Side-chain changes in a nanobody against a bacterial DUF86 domain-containing protein

The target was a bacterial DUF86 domain-containing protein: MPDKDVILSKISRIQRCLRRIKEITNLNPENLDDLLIQDAFILNLQRAVQASIDIAVHIVASEALGLPTSLKDNFRLLFENNIIDENTFKKMQKMAGFRNIAVHDYQSLNIGILKSILTKNLKDLEDFYTIIVHKYDLTSNNI

The starting nanobody, numbered sequentially like the target and not by an antibody scheme, was: QVQLQESGGGLVQPGGSLRLSCAASGTLESIDLLGWYRQAPGKERELVASIGLLGGTYYAESVEGRFTISRDNVKNTLYLQMNSLKPEDTAMYYCRDLLRGSWGQGTQVTVSS

The predicted pose of the binder on its target:
Amino acid sequence: MPDKDVILSKISRIQRCLRRIKEITNLNPENLDDLLIQDAFILNLQRAVQASIDIAVHIVASEALGLPTSLKDNFRLLFENNIIDENTFKKMQKMAGFRNIAVHDYQSLNIGILKSILTKNLKDLEDFYTIIVHKYDLTSNNI
Amino acid sequence: QVQLQESGGGLVQPGGSLRLSCAASGTLESIDLLGWYRQAPGKERELVASIGLLGGTYYAESVEGRFTISRDNVKNTLYLQMNSLKPEDTAMYYCRDLLRGSWGQGTQVTVSS
């Protein structure tokens, strides 16, 4: 059984990062043309993705779901063990790829990808943690 | 903590529709994950639907395609539109902050043939 407090702490970070992105960008892709806003967006996005990876890592380890070959491989193990569906797995694996580029190869990021994530893919992080909230009954202590 | 109050329940025939409302004591948008639970007599509470800050939604399989969760930040209200109601939808319905909320009194939905 994974530690629910560890998972809730990481969900709180995802939520704070998503709220910060909404505040700084107003979810308007044209605001990413401002380099200060763009840098703040990238920073908060990579932090939210890292927190999502940390959730997956914690669950895989605590439930002994297998040996991942990389950090993003933890999402495959969640899918193969019926914790998340295939669509969620694929979306989160792509987000882990983005985070890896943002940390290690910042020069490869382009504005088109960033605008697409801002307008279309932020909700994928919400969908991921929402599935985890329900799968691990994280609301049961609020009776 | 934002307090939430359910309303809109009632008696309806199978196939009918109802819209549940959830009024907030503070700013609804301050809650990152909102949702509806229901509890039928003799059963445990179950998630019906949720909506996140960015509008991402989740539905229980039993209600998908029939129920729609929505948030109106102007009216400061969370909604659950329930269509094609079935007798098995009969339950006390609760809205809440899914991670931090307490259970309110709920609003009764009864689907009777």
């Amino acid at each position: 059984m994974p530690d629910k407090d560890v998972i809730l702490s990481k969900i709180s970070r995802i939520q704070r990062c998503l709220r910060r992105i909404k505040e700084i960008t107003n979810l308007n892709p044209e605001n990413l043309d401002d380099l200060l806003i763009q840098d703040a967006f990238i920073l908060n996005l990579q932090r939210a993705v890292q927190a999502s990876i940390d959730i997956a890592v914690h669950i895989v380890a605590s439930e002994a779901l297998g040996l991942p070959t990389s950090l993003k491989d933890n999402f495959r193990l969640l899918f193969e063990n019926n914790i998340i569906d295939e669509n969620t797995f694929k979306k989160m694996q792509k987000m882990a790829g983005f985070r890896n580029i943002a940390v290690h190869d910042y020069q490869s990021l382009n504005i088109g990808i960033l605008k697409s994530i801002l307008t279309k893919n932020l909700k994928d992080l919400e969908d991921f943690y929402t599935i985890i909230v329900h799968k691990y009954d994280l609301t049961s202590n609020n009776i | 903590q934002v307090q939430l109050q359910e309303s809109g329940g009632g008696l309806v025939q199978p196939g009918g529709s109802l819209r549940l409302s959830c009024a907030a004591s503070g700013t609804l948008e301050s809650i990152d994950l909102l949702g509806w639970y229901r509890q039928a007599p003799g059963k445990e509470r179950e998630l019906v639907a949720s909506i996140g800050l960015l509008g991402g939604t989740y539905y229980a399989e039993s209600v998908e395609g029939r129920f729609t969760i929505s948030r109106d930040n102007v009216k400061n209200t969370l909604y659950l539109q329930m269509n094609s109601l079935k007798p098995e939808d009969t339950a006390m319905y609760y809205c809440r902050d899914l991670l931090r909320g307490s259970w309110g009194q709920g609003t009764q939905v009864t689907v009777s043939s």

All structures and binding outcomes here are computed predictions, and none was tested by experiment.

The first variant, I31E/D32E/Y58N, was a much poorer predicted binder than the starting design. In CDR1, I31 had grazed target R19 and E31 found no steady partner, while E32 preserved the contact with target Q15 and the salt bridge to R19. In CDR2, Y58 had lain against target T130, I131 and H134, and N58 traded that surface for a hydrogen bond to target D127. Binder E29 also lost its hold on target R19 and K22, and binder G56 its backbone hydrogen bond to target E126. Losing the aromatic ring may have mattered, but the changes were not separated. The starting design remained the parent, the design on which further changes were made.

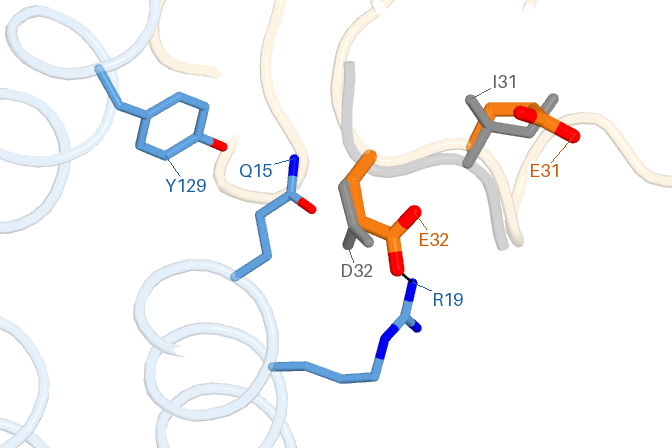
D32E and I31E near target Q15, R19 and Y129, with old side chains in gray, new ones in orange and target residues in blue. These views use one predicted model apiece and draw its polar contacts as dashes; the description keeps to bonds found in a majority of the models.

L99F/G101P, in CDR3, was predicted to be beneficial. L99 had touched target V133, and the larger F99 reached target L8 as well, its backbone hydrogen bond moving from target N142 to S140. G101 had only brushed N142, whereas P101 rested against S140. Binder L98 also gained target T139, although binder L33 lost V133. A ring may cover this hydrophobic patch more fully, and proline may stiffen the loop. Both changes were carried forward.

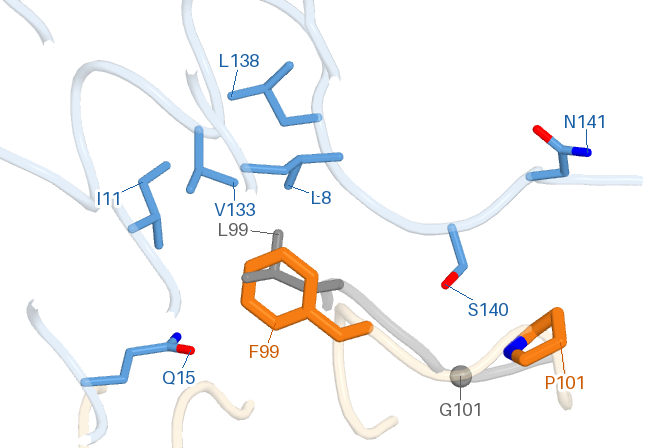
L99F and G101P with target L8, I11, V133 and S140.

G52S, in CDR2, was predicted to destabilize the complex strongly. Glycine had hardly met target E126, and serine both pressed against it and formed a hydrogen bond. However, binder G55 and G56 lost their backbone hydrogen bonds to E126, and binder L53 lost contact with target K22. In this parent, the new bond seems to have come at the expense of the surrounding loop's fit. The change was dropped.

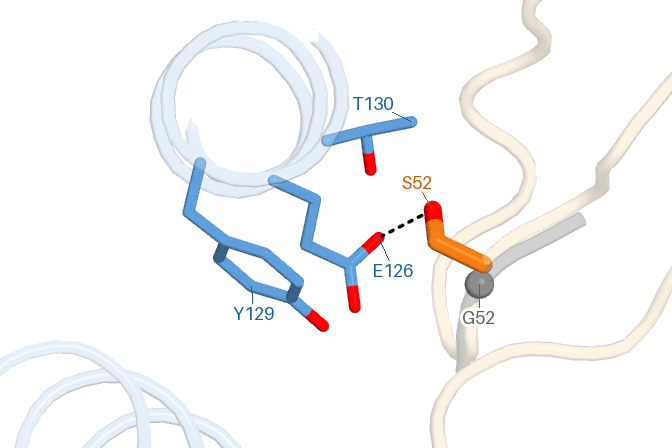
G52S with target E126, Y129 and T130.

With L98V, the nanobody became a better predicted binder. L98 had touched target T139 and shared a backbone hydrogen bond with target S140. V98 instead lay against target H134 and bonded through its backbone to T139, which binder F99 now touched too. The shorter, branched side chain may have let CDR3 settle more snugly. This variant became the parent.

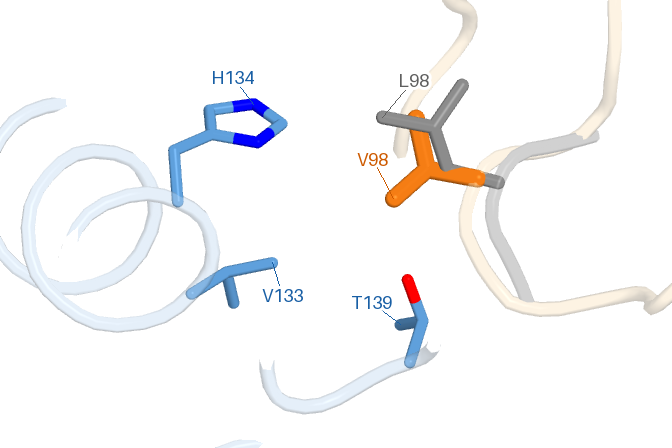
L98V with target V133, H134 and T139.

G52S was tried again on the new parent and was predicted to be roughly neutral. Serine made the same contacts with target E126, and again binder L53 lost target K22 and binder G56 lost its bond to E126. This time no loss was seen at binder G55, and binder F99 gained target Y129. The effect of a change can evidently depend on the rest of the design. The parent was kept.

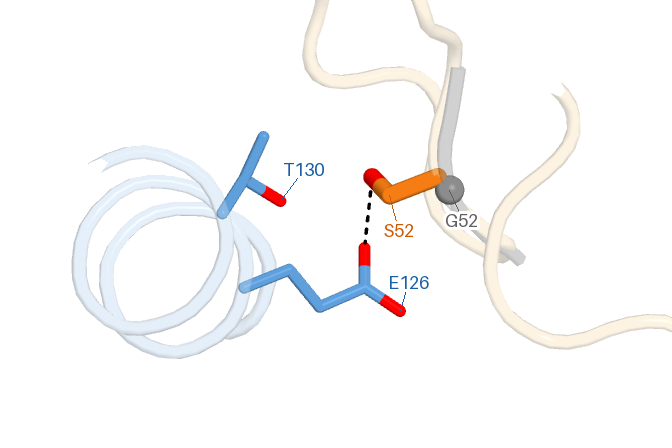
G52S with target E126 and T130.

L33F/L53Y/Y58N gave a far poorer predicted binder. In CDR1, F33 extended leucine's contact with target T130 to Y129 and V133. Y53 retained leucine's contacts and added a hydrogen bond to target K22, while N58 still touched the same target residues as tyrosine. Elsewhere, though, binder V98 lost target H134 and its bond to T139, and binder L54 lost target K123. The bulkier residues may have displaced neighboring loops, or asparagine may have covered its patch less well. The variant was discarded.

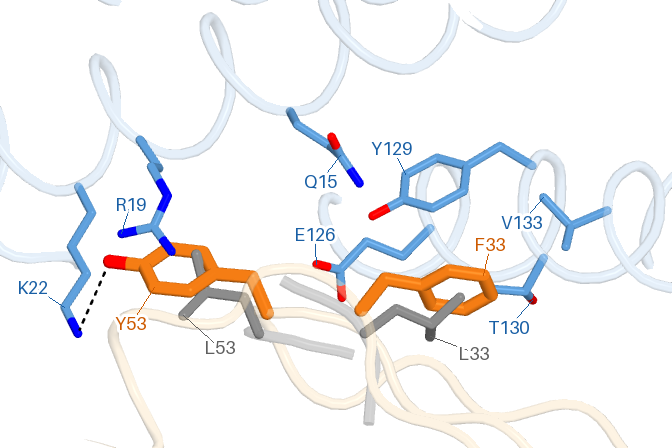
L53Y and L33F with target R19, K22, Y129, T130 and V133.

L53Y/L54F/F99L was predicted to be deleterious. Y53 kept target K22 but lost R19, and F54 added target L27 to leucine's contacts with L18, L122, K123 and E126. Back at leucine, position 99 only skimmed the patch around target L8 and V133. CDR1 rearranged too: binder I31 gained target Q15, L18 and R19, but D32 lost its contact with Q15 and its salt bridge to R19, and E29 its backbone bond to R19. The result was consistent with a preference for F99, without isolating it, and the parent stood.

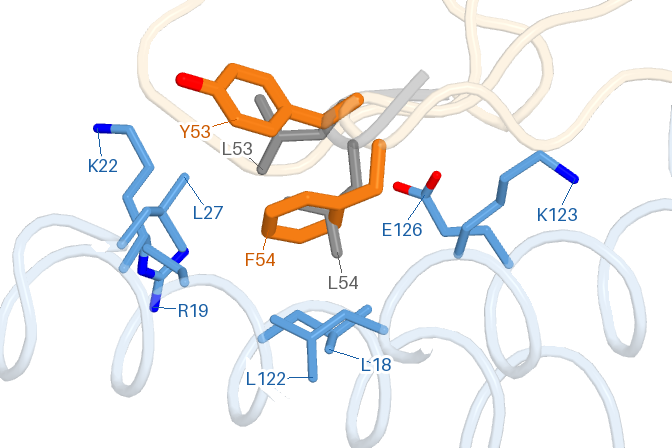
L54F and L53Y with target L18, R19, K22, L27 and L122.

G52S/G55F/G56A was predicted to stabilize the complex. S52 again hydrogen-bonded to target E126. A56 exchanged glycine's backbone bond to E126 for close contact with target E126 and D127, while F55, like the glycine before it, scarcely reached E126. Binder L54 lost target K123. Replacing flexible glycines may have steadied CDR2 in a shape that suited serine, though no single change could be credited. All three entered the parent.

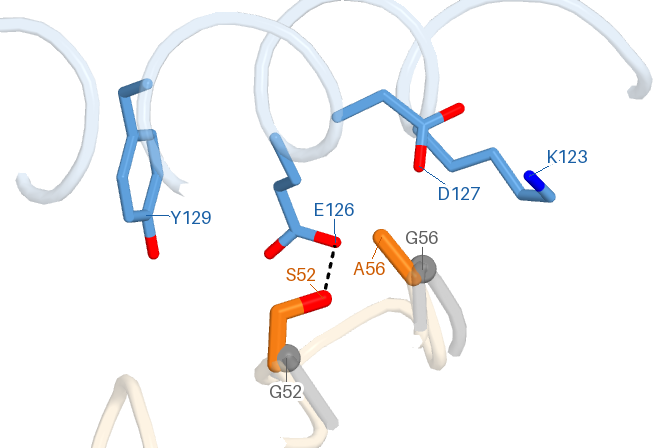
G56A and G52S with target K123, E126, D127 and Y129.

L33W/L53V/A56T was a much poorer predicted binder, and no reliable bound arrangement emerged. In the parent, L33 had sat just at the edge of target Y129, T130, V133 and H134, L53 had leaned on target R19 and K22, and A56 had fitted against target E126 and D127. Tryptophan or threonine may have crowded these sites, or valine fallen short, but there were no new contacts to check. The parent was retained.

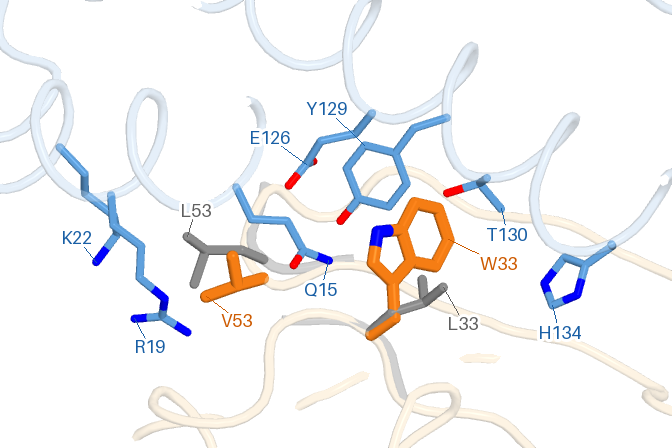
L33W and L53V, laid onto the parent's pose, with target R19, K22, Y129 and T130.

D32Y was predicted to be deleterious. Aspartate had touched target Q15 and formed a salt bridge with target R19. Tyrosine contacted both and hydrogen-bonded to R19, but carried no charge. Since this change came alone, it suggested that pairing with the arginine's positive charge was worth more than extra surface. D32 stayed.

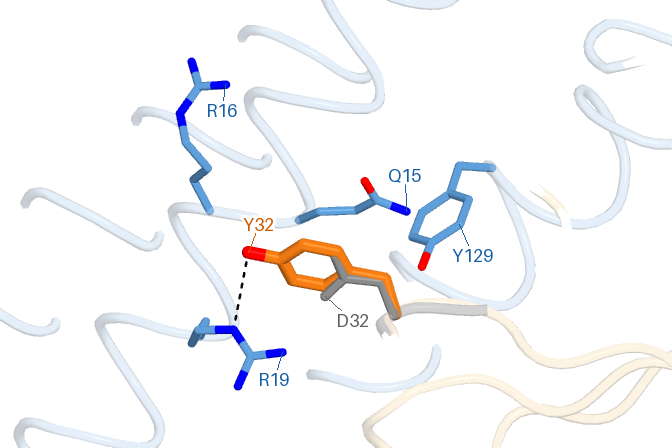
D32Y with target Q15, R16, R19 and Y129.

S30N/R100E also made a poorer predicted binder. In CDR1, N30 kept serine's backbone hydrogen bond to target R19, and in CDR3 neither R100 nor E100 had a lasting target contact. The contacts did not explain the result, and neither change was kept.

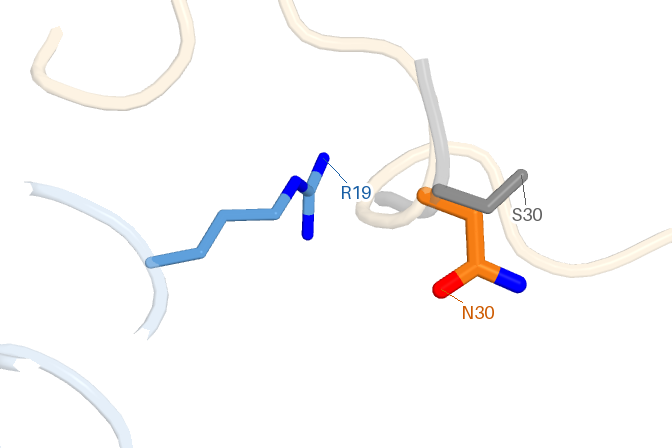
S30N with target R19.

Y58R was predicted to destabilize the complex markedly. Arginine touched target T130, I131 and H134 just as tyrosine had, but the nanobody's pose shifted. A flexible, charged chain is probably a poor substitute for a flat ring on this partly hydrophobic surface, even when it meets the same residues. Y58 was retained.

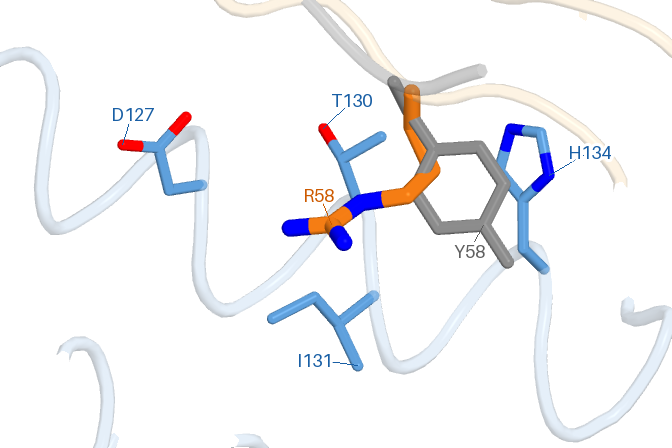
Y58R with target D127, T130, I131 and H134.

D32S/L54E was predicted to be strongly deleterious, leaving no dependable model of the complex. D32S removed the charge that had paired with target R19. L54E put a carboxylate where leucine had nestled among target L18, L122 and E126, plausibly burying a charge beside another acid. Either could have contributed, and both were dropped.

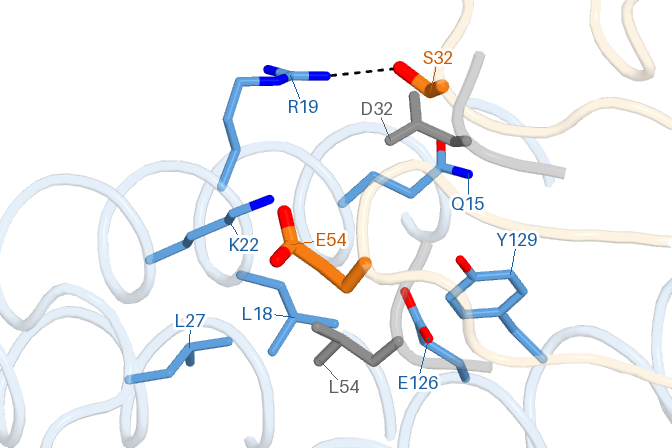
L54E and D32S with target Q15, L18, R19 and E126.

S52Y/Y58A yielded a far poorer predicted binder, again without a trustworthy pose. The small S52 had bonded to target E126 at close range, where tyrosine may not fit, and alanine removed the ring that had covered target T130, I131 and H134. The parent was unchanged.

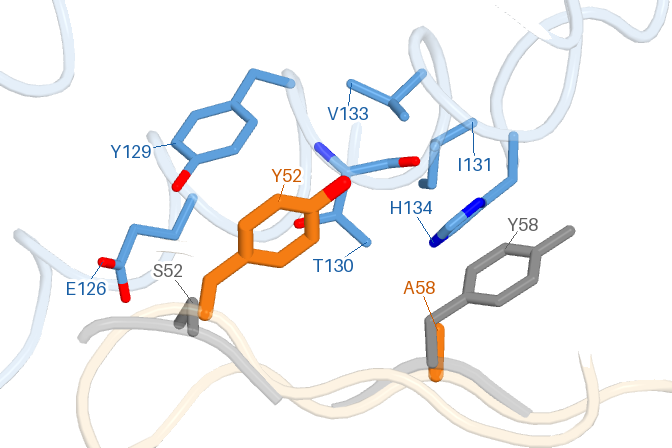
S52Y and Y58A, laid onto the parent's pose, with target E126, T130, I131 and H134.

S50K, in CDR2, was predicted to be highly deleterious, and the nanobody could not be placed with confidence. Serine had hydrogen-bonded to target H134. Lysine was probably too long for that space, or its charge too costly to bury. The change was not adopted.

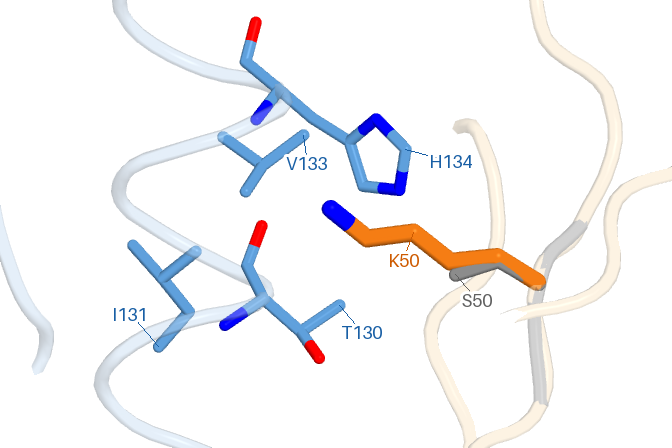
S50K, laid onto the parent's pose, with target T130, I131, V133 and H134.

The best design overall carried G52S/G55F/G56A/L98V/L99F/G101P. It was a much better predicted binder than the start, with a confidently modelled interface: QVQLQESGGGLVQPGGSLRLSCAASGTLESIDLLGWYRQAPGKERELVASISLLFATYYAESVEGRFTISRDNVKNTLYLQMNSLKPEDTAMYYCRDVFRPSWGQGTQVTVSS

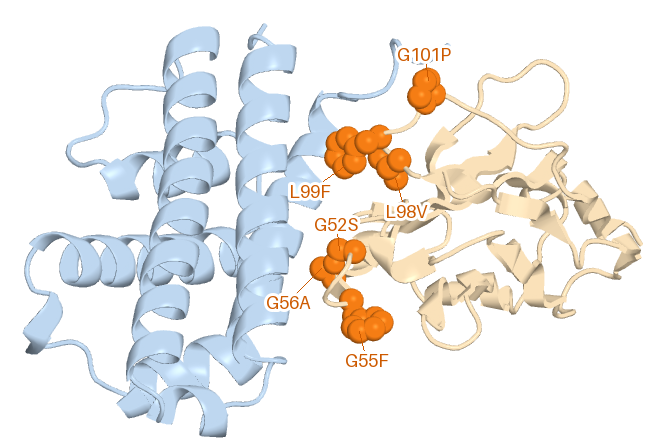
The final complex, with the target in pale blue, the binder in pale orange and side chains that differ from the start as orange spheres.

Against this target, the predictions favor an acidic CDR1, with binder E29 paired to target K22 and D32 to target R19. In CDR2, they favor small residues at 50 and 56, serine against target H134 and alanine against E126 and D127, and serine at 52 when accompanied by F55 and A56. Binder L53 and L54 supply hydrophobic contact around target R19, K22, L18 and L122 while their backbones bond to E126, and Y58 supplies a ring over target T130, I131 and H134. In CDR3, the predictions favor a compact V98 against target H134 and T139, and an aromatic F99, introduced with P101, over target L8, I11 and V133.

The clearest things to avoid, each shown by a single change, are lysine at binder position 50, arginine at 58 and tyrosine in place of the acid at 32. Combined changes also cautioned against bulky rings at 33, 52 and 53, a charge at 54 and small residues at 58. An added contact did little for predicted binding when neighboring residues lost theirs.